The site on YfcL, a protein from Alteromonadaceae, posed a problem of mixed chemistry. Its largely helical surface set aromatic and aliphatic side chains among several carboxylates and an arginine, so a binder had to cover nonpolar patches while accommodating the charges beside them. Every structure and outcome described here was a model's prediction, and none came from experiment.

The target sequence was: MCESVNSDVAKQKFDDFVDATQAYLDGVVVYGNDQELFIASYLTGHFSLVGSNALGLDDYSLAALNRYMLESLEKAYANNEVQGQDQVQVSALWQRLFVEADVLA

The starting antibody Fv was: VH: QVQLVQSGAEVKKPGSSVKVSCKASGGIFPFSFIGWVRQAPGQGLEWMGVIDLGFRTTDYPQRFQGRVTITADESTATAYMELRSLRSDDTAVYYCARIKQKRRLGKLKVYWGQGTLVTVSS VL: DIQMTQSPSSLSASVGDRVTITCRASDMIYNSLNWYQHKPGEAPKLLIYSASTLQTGVPSRFSGSGSGTDFTLTINNLQPEDFATYYCQQDYGPTPSFGGGTKVEIK

A model of the two together, with the target as the first chain:
Amino acid sequence: MCESVNSDVAKQKFDDFVDATQAYLDGVVVYGNDQELFIASYLTGHFSLVGSNALGLDDYSLAALNRYMLESLEKAYANNEVQGQDQVQVSALWQRLFVEADVLA
Amino acid sequence: QVQLVQSGAEVKKPGSSVKVSCKASGGIFPFSFIGWVRQAPGQGLEWMGVIDLGFRTTDYPQRFQGRVTITADESTATAYMELRSLRSDDTAVYYCARIKQKRRLGKLKVYWGQGTLVTVSS
Amino acid sequence: DIQMTQSPSSLSASVGDRVTITCRASDMIYNSLNWYQHKPGEAPKLLIYSASTLQTGVPSRFSGSGSGTDFTLTINNLQPEDFATYYCQQDYGPTPSFGGGTKVEIK
């Protein structure tokens, strides 16, 4: 089974999405209010870890990235790292970013 | 490479409103920040506000609060700036800008529209 | 809102000159200071961001320095294409703001 061409395209799409997402989240530091900054900073922590782990596992599918993100957030929510409305806002922001993944990438 | 194309020049009467469009040519309007800046004749650059396409929120300087509305339509890759209750001193060239900030990498990219002249006269 | 005070408002210079433009913020902005060049009929052009980082494609005769509240743009060996108006801009707060501008005119 030859995946070399598909692997290069998948890696480029993955890298483009990571770059765009990091740039957006960094922009919230400049333009966001205190709550938006908190939500974006929390998501950045998870996204950076998940992205780094995906690279270490050589897994460049955006669907896998989303699955890893949802698992990471679910685990954090279960451990009460953030609660209530903040959980809703973090998940909503991630879902908006991921729904636009094909557009961003 | 993103190019921003703005709507054409407009002539308006005092008391009316204007809505300037800013379209990302190439069809994709990725999550980012779209800012608006104007320059009146003989004056400096003036920040008018920004829309955050991720949270769908806006922020305006106090002097424009209540008079300006910035919106976006992601399906058409177009941002809009509406300025209401126009006065003669609102005559200016209006620019949109897409702002891509990468603080952790120390990079900033700003992509400008070509500008839209709005003339407010009786 | 953070106010930016820029000086001088204008200056006259010759090709080959060294010019210096200063900018002061009303509050601490650390290194969140950008420099723009603006010519009539054109969109503003980002020259320097984060106080001292040259944007890609900007000649090395442009340099920026400073941090905190006091910042300087220096143009060495002024060229004909450098006659323009220069603006500092803070992007530390949620409402960015520009200095009043410095018009660099041919002597």

Numbering runs sequentially along each chain and follows no antibody scheme. Binder residues are marked VH or VL, and unmarked residues belong to the target. Each design was built on and compared with the reference, the best design up to that point, initially the starting Fv.

## Design 1

With arginine in place of VH Phe31 and tyrosine in place of VH Phe33, the binder's predicted hold on the target was weaker. The arginine formed a salt bridge with Asp102, but the pose shifted. VH Phe33 had covered Tyr24, Gly27, Val28 and Tyr31, whereas tyrosine kept only Tyr24, and VH Val50 and VH Ile99 also left Tyr31. The lost packing probably outweighed the new ion pair.

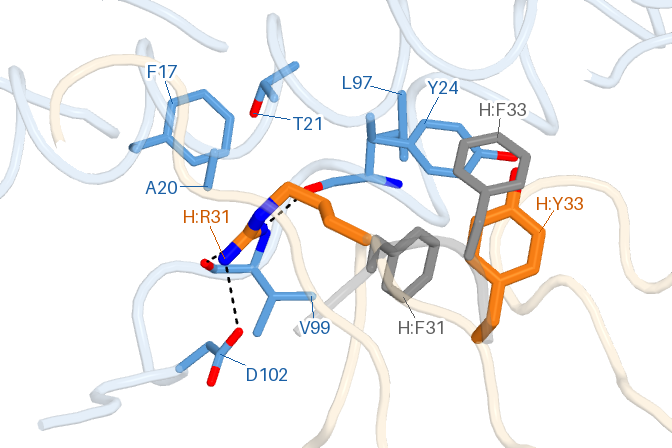
Arginine at VH 31 and tyrosine at VH 33 near Tyr24, Leu97 and Asp102, with old side chains gray, new ones orange and target residues blue. In every panel, a dashed line is a polar contact in that particular model; only those that persist from model to model count as bonds in the text.

## Design 2

Valine in place of VH Ile28, tyrosine in place of VH Phe55 and phenylalanine in place of VL Pro96 were predicted to make a far poorer binder. No reliable pose emerged. VH Phe55 had nestled among Val28, Glu36, Ile39 and Leu93, and VL Pro96 against Tyr31, so enlarging either may have crowded the interface.

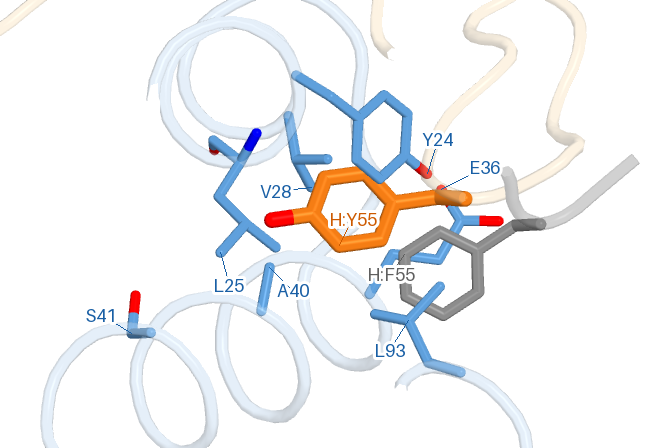
Tyrosine at VH 55, laid onto the reference pose, near Val28, Glu36 and Leu93.

## Design 3

Threonine in place of VH Pro30 and leucine in place of VH Arg104 roughly conserved the predicted affinity, and the reference stood. Threonine gained a hydrogen bond to Glu100, while leucine gave up the arginine's salt bridge with Asp26. The two effects may have cancelled, or both may have been small.

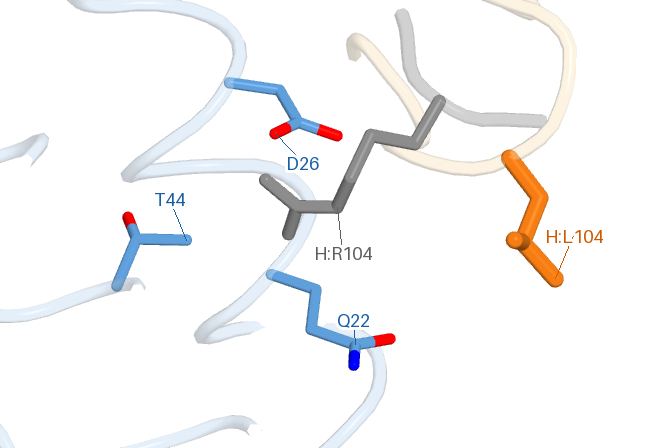
Leucine at VH 104 near Gln22 and Asp26.

## Design 4

The design with threonine in place of VH Gln101 and leucine in place of VH Arg103 showed a loss in predicted affinity. The original CDR-H3 residues had lain along Asp26, Gly27, Val29 and Val30. Shorter, branched side chains may have followed this helix less well, but the pose was too uncertain to tell.

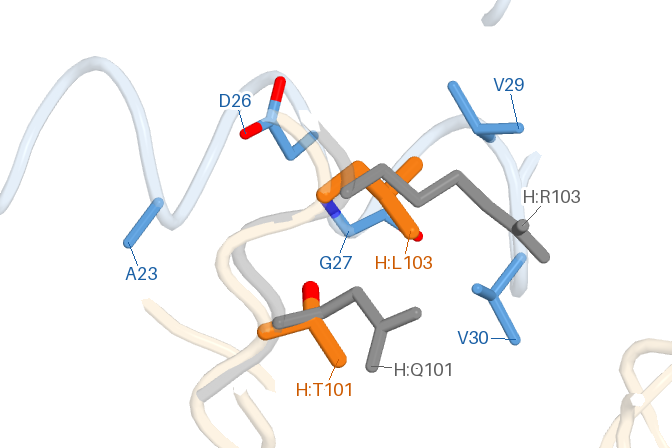
Threonine at VH 101 and leucine at VH 103 near Asp26, Gly27, Val29 and Val30.

## Design 5

With arginine in place of VH Gln101, glycine in place of VH Arg104 and valine in place of VL Pro96, the modelled hold was far weaker. The binder could not be placed with confidence. The edits removed a salt bridge to Asp26 and changed the residues facing Val30 and Tyr31, and their effects could not be separated.

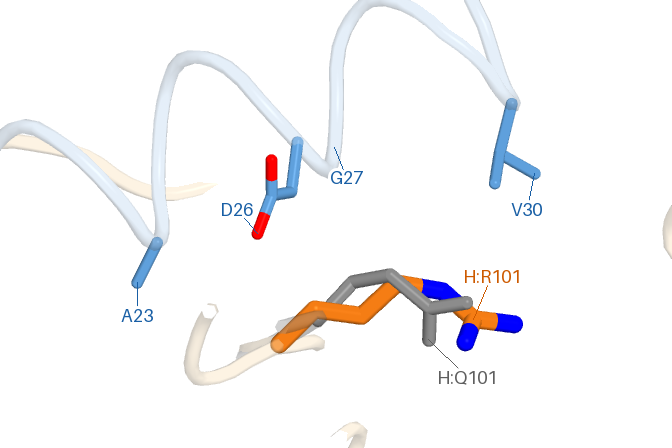
Arginine at VH 101 near Asp26, Gly27 and Val30.

## Design 6

Leucine in place of VH Phe29, asparagine in place of VH Phe33 and alanine in place of VL Gly93 were expected to leave a much poorer binder. No dependable pose was found. Of the replaced residues, only VH Phe33 had made substantial contact, and a small amide seemed ill suited to its nonpolar patch.

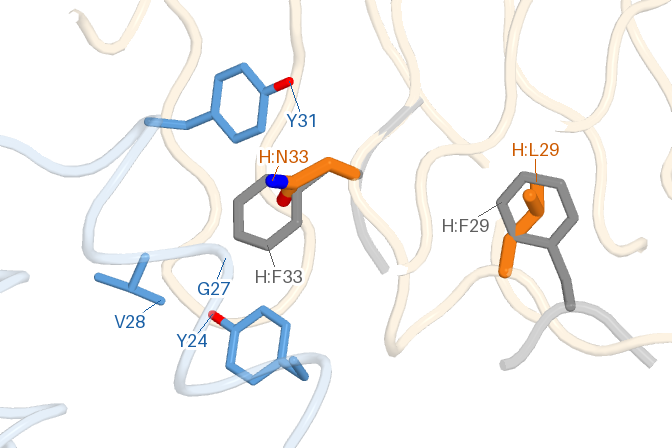
Asparagine at VH 33 and leucine at VH 29, laid onto the reference pose, with Tyr24, Val28 and Tyr31.

## Design 7

Isoleucine in place of VH Pro30 and glutamate in place of VL Asp91 improved the predicted affinity. Proline had made no lasting contact, whereas isoleucine rested against Arg96, Leu97 and Glu100. Glutamate, one methylene longer than an aspartate that had only grazed Val30, packed against that residue and hydrogen-bonded to Tyr31. Either extension could have helped, and this design became the reference.

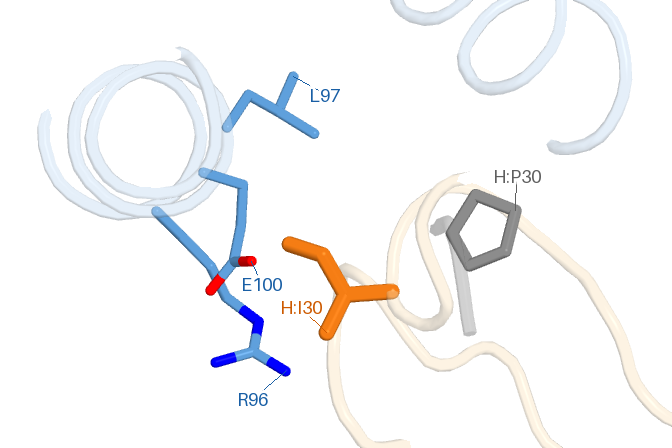
Isoleucine at VH 30 beside Arg96, Leu97 and Glu100, with the old binder laid onto the new pose.

## Design 8

Glutamine in place of VH Gly54 and threonine in place of VH Arg104 brought a loss in computed affinity. Glutamine packed against Tyr24, Leu93 and Leu97, but the glycine's backbone hydrogen bond to Arg96 disappeared, as did that from VH Phe55 to Tyr24. A side chain here may have displaced CDR-H2. Threonine also lost the hydrogen bond that arginine had made to Gln22 in this reference.

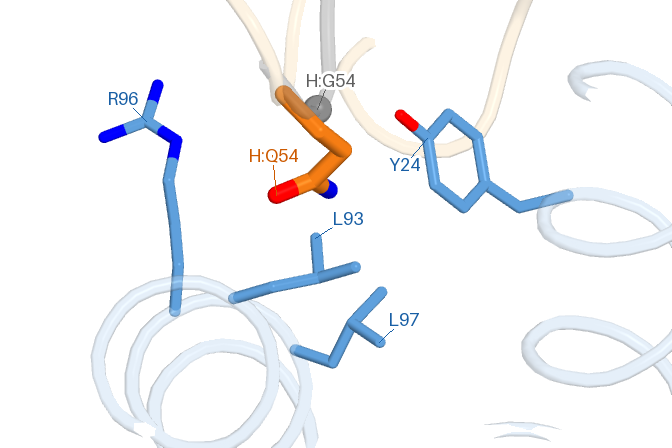
Glutamine at VH 54 among Tyr24, Leu93, Arg96 and Leu97.

## Design 9

With valine in place of VH Ser32, asparagine in place of VH Gly54 and glutamine in place of VH Phe55, the predicted hold was much weaker. The pose was unresolved. VH Ser32 had scarcely met the target, so the likelier causes were a side chain replacing the glycine and an amide replacing the ring beside Val28, Ile39 and Leu93.

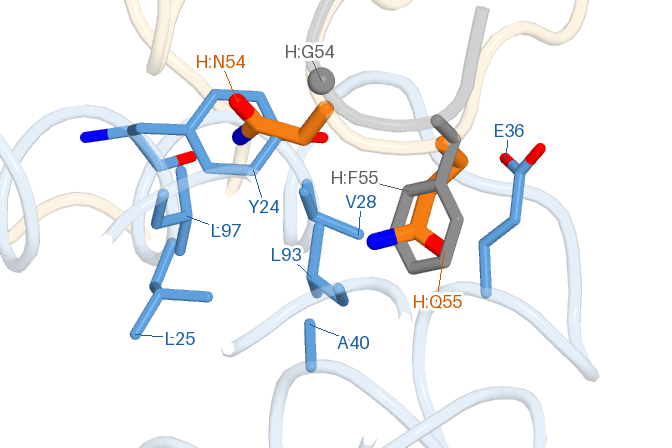
Glutamine at VH 55 and asparagine at VH 54, laid onto the reference pose, near Tyr24, Val28 and Leu93.

## Design 10

Tyrosine in place of VH Phe31, asparagine in place of VH Phe55 and tyrosine in place of VH Arg103 were predicted to give a far poorer binder. No trustworthy pose resulted. VH Phe31 had lain against Phe17, Tyr24 and Leu97, and VH Arg103 against Asp26. Either edit could have mattered, although the polar replacement at VH 55 echoed design 9.

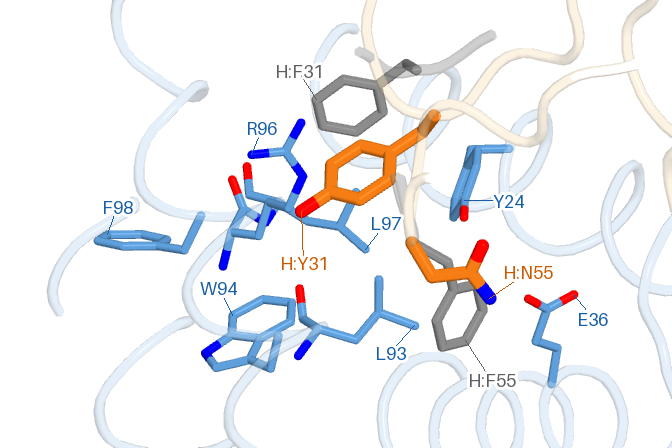
Tyrosine at VH 31 and asparagine at VH 55, laid onto the reference pose, near Tyr24, Leu93 and Leu97.

## Design 11

Asparagine in place of VH Asp52, arginine in place of VH Lys102 and threonine in place of VL Gly93 raised the predicted affinity. The aspartate had hydrogen-bonded to Tyr24 but sat close to the like charge of Glu36. Asparagine kept that bond and added one to Glu36, plausibly turning repulsion into attraction. Arginine formed a salt bridge with Asp19, which lysine had hardly reached in the reference, while threonine merely brushed Val30. All three edits were carried forward.

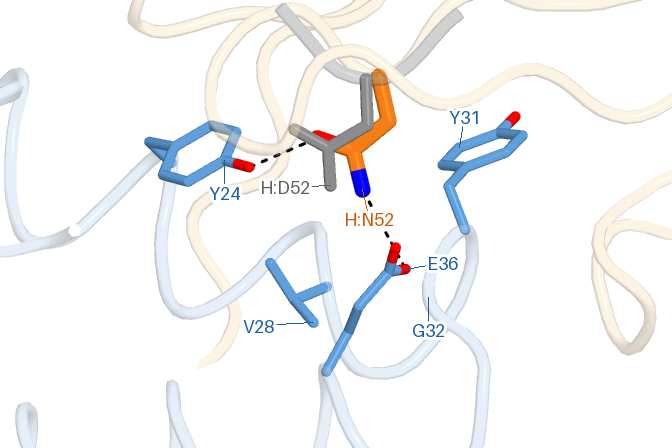
Asparagine at VH 52 near Tyr24 and Glu36.

## Design 12

Serine in place of VH Ile30, methionine in place of VH Thr57 and glutamate in place of VL Thr93 produced a large loss in predicted affinity. Serine hydrogen-bonded to Glu100 but gave up packing on Arg96, and methionine lacked the hydroxyl that had bonded to Glu36. The glutamate remained at the margin, though its charge may have been unwelcome near an acidic target.

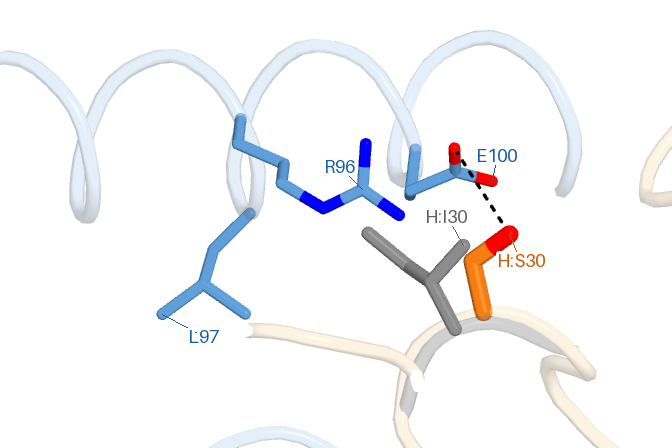
Serine at VH 30 near Arg96, Leu97 and Glu100.

## Design 13

With lysine in place of VH Phe31 and serine in place of VL Pro94, the modelled hold was stronger. Lysine lost the ring's contact with Phe17 but still packed on Ala20, Thr21, Tyr24 and Leu97, and added hydrogen bonds to Thr21 and the Leu97 backbone. Its methylenes apparently stood in for the ring while its amine found polar partners. Serine, like proline, lay against Tyr31. Neither edit was tested alone, and both entered the reference.

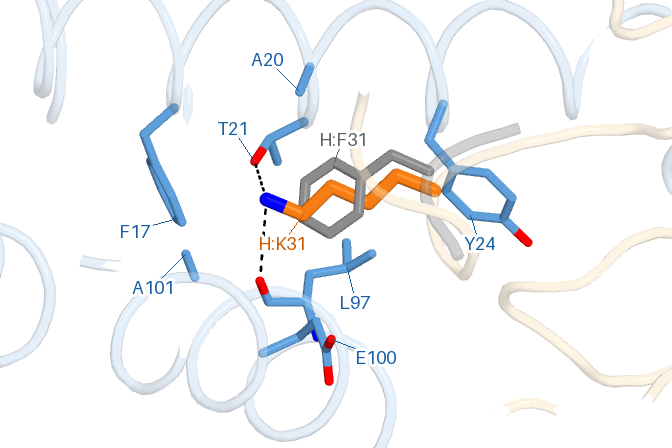
Lysine at VH 31 among Ala20, Thr21, Tyr24 and Leu97.

## Design 14

Leucine in place of VH Phe33, lysine in place of VH Arg56 and tyrosine in place of VH Arg103 were expected to make a far poorer binder. Leucine reached Gly27 and Tyr31 but no longer Tyr24 or Val28, suggesting that it underfilled the patch. Lysine retained the like charge beside Arg96. Tyrosine kept the backbone hydrogen bond to Asp26, although neighbouring VH Arg104 lost its own.

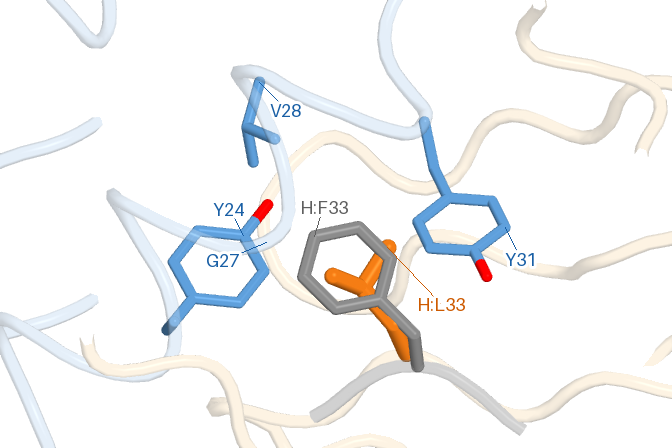
Leucine at VH 33 near Tyr24, Gly27, Val28 and Tyr31.

## Design 15

Arginine in place of VH Phe55 and tyrosine in place of VH Lys100 severely compromised the predicted affinity. Arginine lay against Glu36 without forming a salt bridge and abandoned Val28, Ile39 and Leu93. Tyrosine packed on Ala20 and Ala23 but could not replace the lysine's salt bridge with Asp19. Both losses probably contributed.

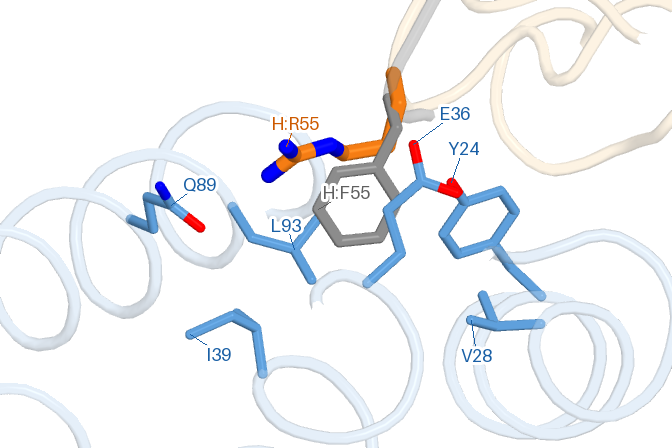
Arginine at VH 55 near Val28, Glu36, Ile39 and Leu93.

## Design 16

The design with leucine in place of VH Phe55, phenylalanine in place of VH Arg56 and leucine in place of VH Arg102 showed a steep fall in computed affinity. Leucine at VH 55 missed Val28 and Ile39, and both VH 102 and VH Lys100 lost their salt bridges with Asp19. Any benefit from removing the positive charge beside Arg96 was apparently outweighed.

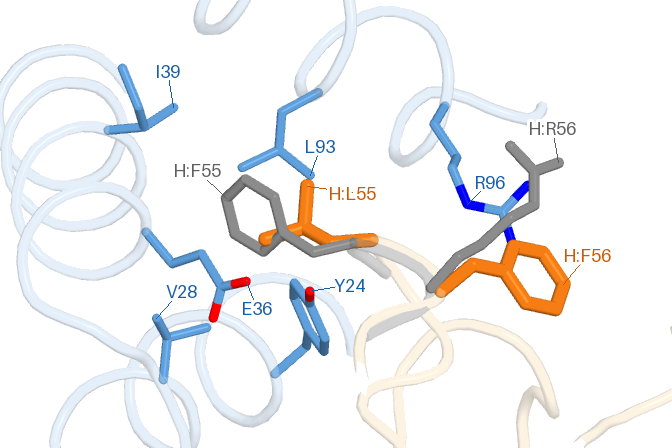
Leucine at VH 55 and phenylalanine at VH 56 near Val28, Ile39, Leu93 and Arg96.

## Design 17

With tyrosine in place of VH Phe55 and leucine in place of VL Ser94, the predicted hold was far weaker. Tyrosine kept most of the ring's contacts and hydrogen-bonded to the Glu36 backbone, but lost Ile39. Leucine extended to Gly32 and Asn33, while VL Glu91 and VL Pro96 ceased to pack on Tyr31. The added bulk may have unsettled both sites.

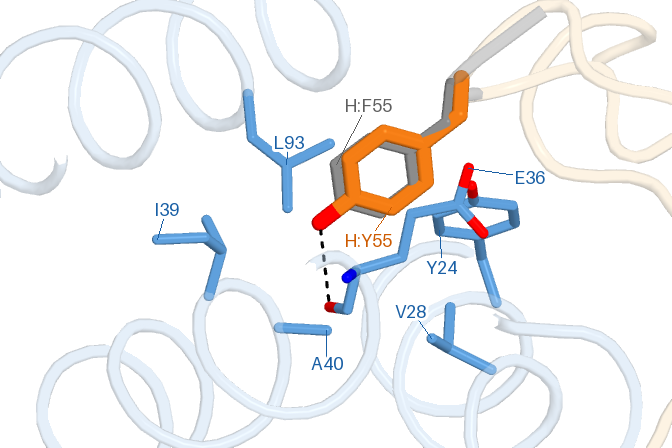
Tyrosine at VH 55 near Val28, Glu36, Ile39 and Leu93.

## Design 18

Glutamate in place of VH Ile28, isoleucine in place of VH Phe33 and threonine in place of VL Ser94 were predicted to leave a poorer binder. Glutamate gained packing on Ala20 and a backbone hydrogen bond to Glu100, though it brought a like charge toward that residue. Threonine stayed against Tyr31. Isoleucine, like tyrosine and leucine before it at VH 33, failed to reach Val28, which may explain part of the loss.

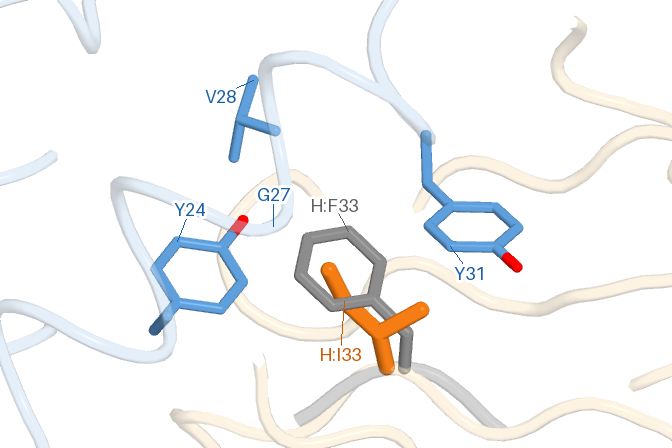
Isoleucine at VH 33 near Tyr24, Gly27, Val28 and Tyr31.

## The resulting binder and the needs of the site

Design 13 was the best overall, with a confidently modelled interface and a predicted affinity far above that of the starting Fv. It carried VH Ile30, Lys31, Asn52 and Arg102, together with VL Glu91, Thr93 and Ser94.

Its sequence was: VH: QVQLVQSGAEVKKPGSSVKVSCKASGGIFIKSFIGWVRQAPGQGLEWMGVINLGFRTTDYPQRFQGRVTITADESTATAYMELRSLRSDDTAVYYCARIKQRRRLGKLKVYWGQGTLVTVSS VL: DIQMTQSPSSLSASVGDRVTITCRASDMIYNSLNWYQHKPGEAPKLLIYSASTLQTGVPSRFSGSGSGTDFTLTINNLQPEDFATYYCQQEYTSTPSFGGGTKVEIK

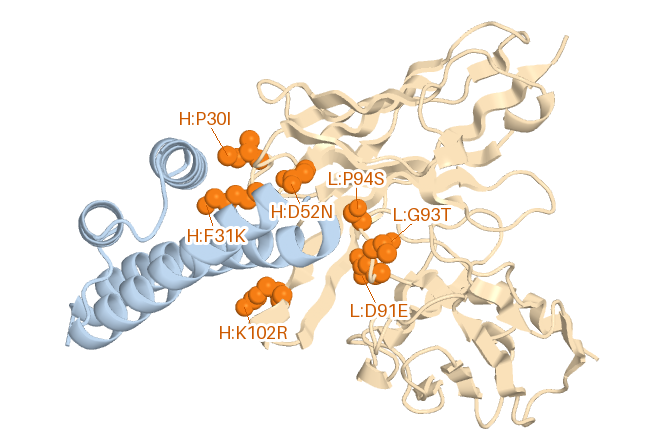
The final complex, with the target pale blue, the binder pale orange and side chains that differ from the start as orange spheres.

Because edits always came in groups, the preference at any one position remained an inference. At the nonpolar centre, the predictions favored phenylalanine at VH 33, spanning Tyr24, Gly27, Val28 and Tyr31, and at VH 55, reaching Val28, Ile39 and Leu93. Every design that replaced either fared worse, even with tyrosine. Glycine at VH 54 appeared to let the backbone approach Tyr24 and Arg96.

Around this centre, the predictions favored neutral hydrogen-bond donors at VH 52 and VH 57 for Glu36, and basic side chains at VH 100 and VH 102 for Asp19, with VH Arg103 lying along Asp26. They also favored isoleucine at VH 30 against Arg96 and Glu100, lysine at VH 31 for packing and hydrogen bonding near Thr21 and Leu97, and glutamate at VL 91 with compact residues at VL 94 and VL 96 around Tyr31. They argued against placing a carboxylate beside Glu36, stripping charge from the residues facing Asp19, or trading central packing for a new polar contact.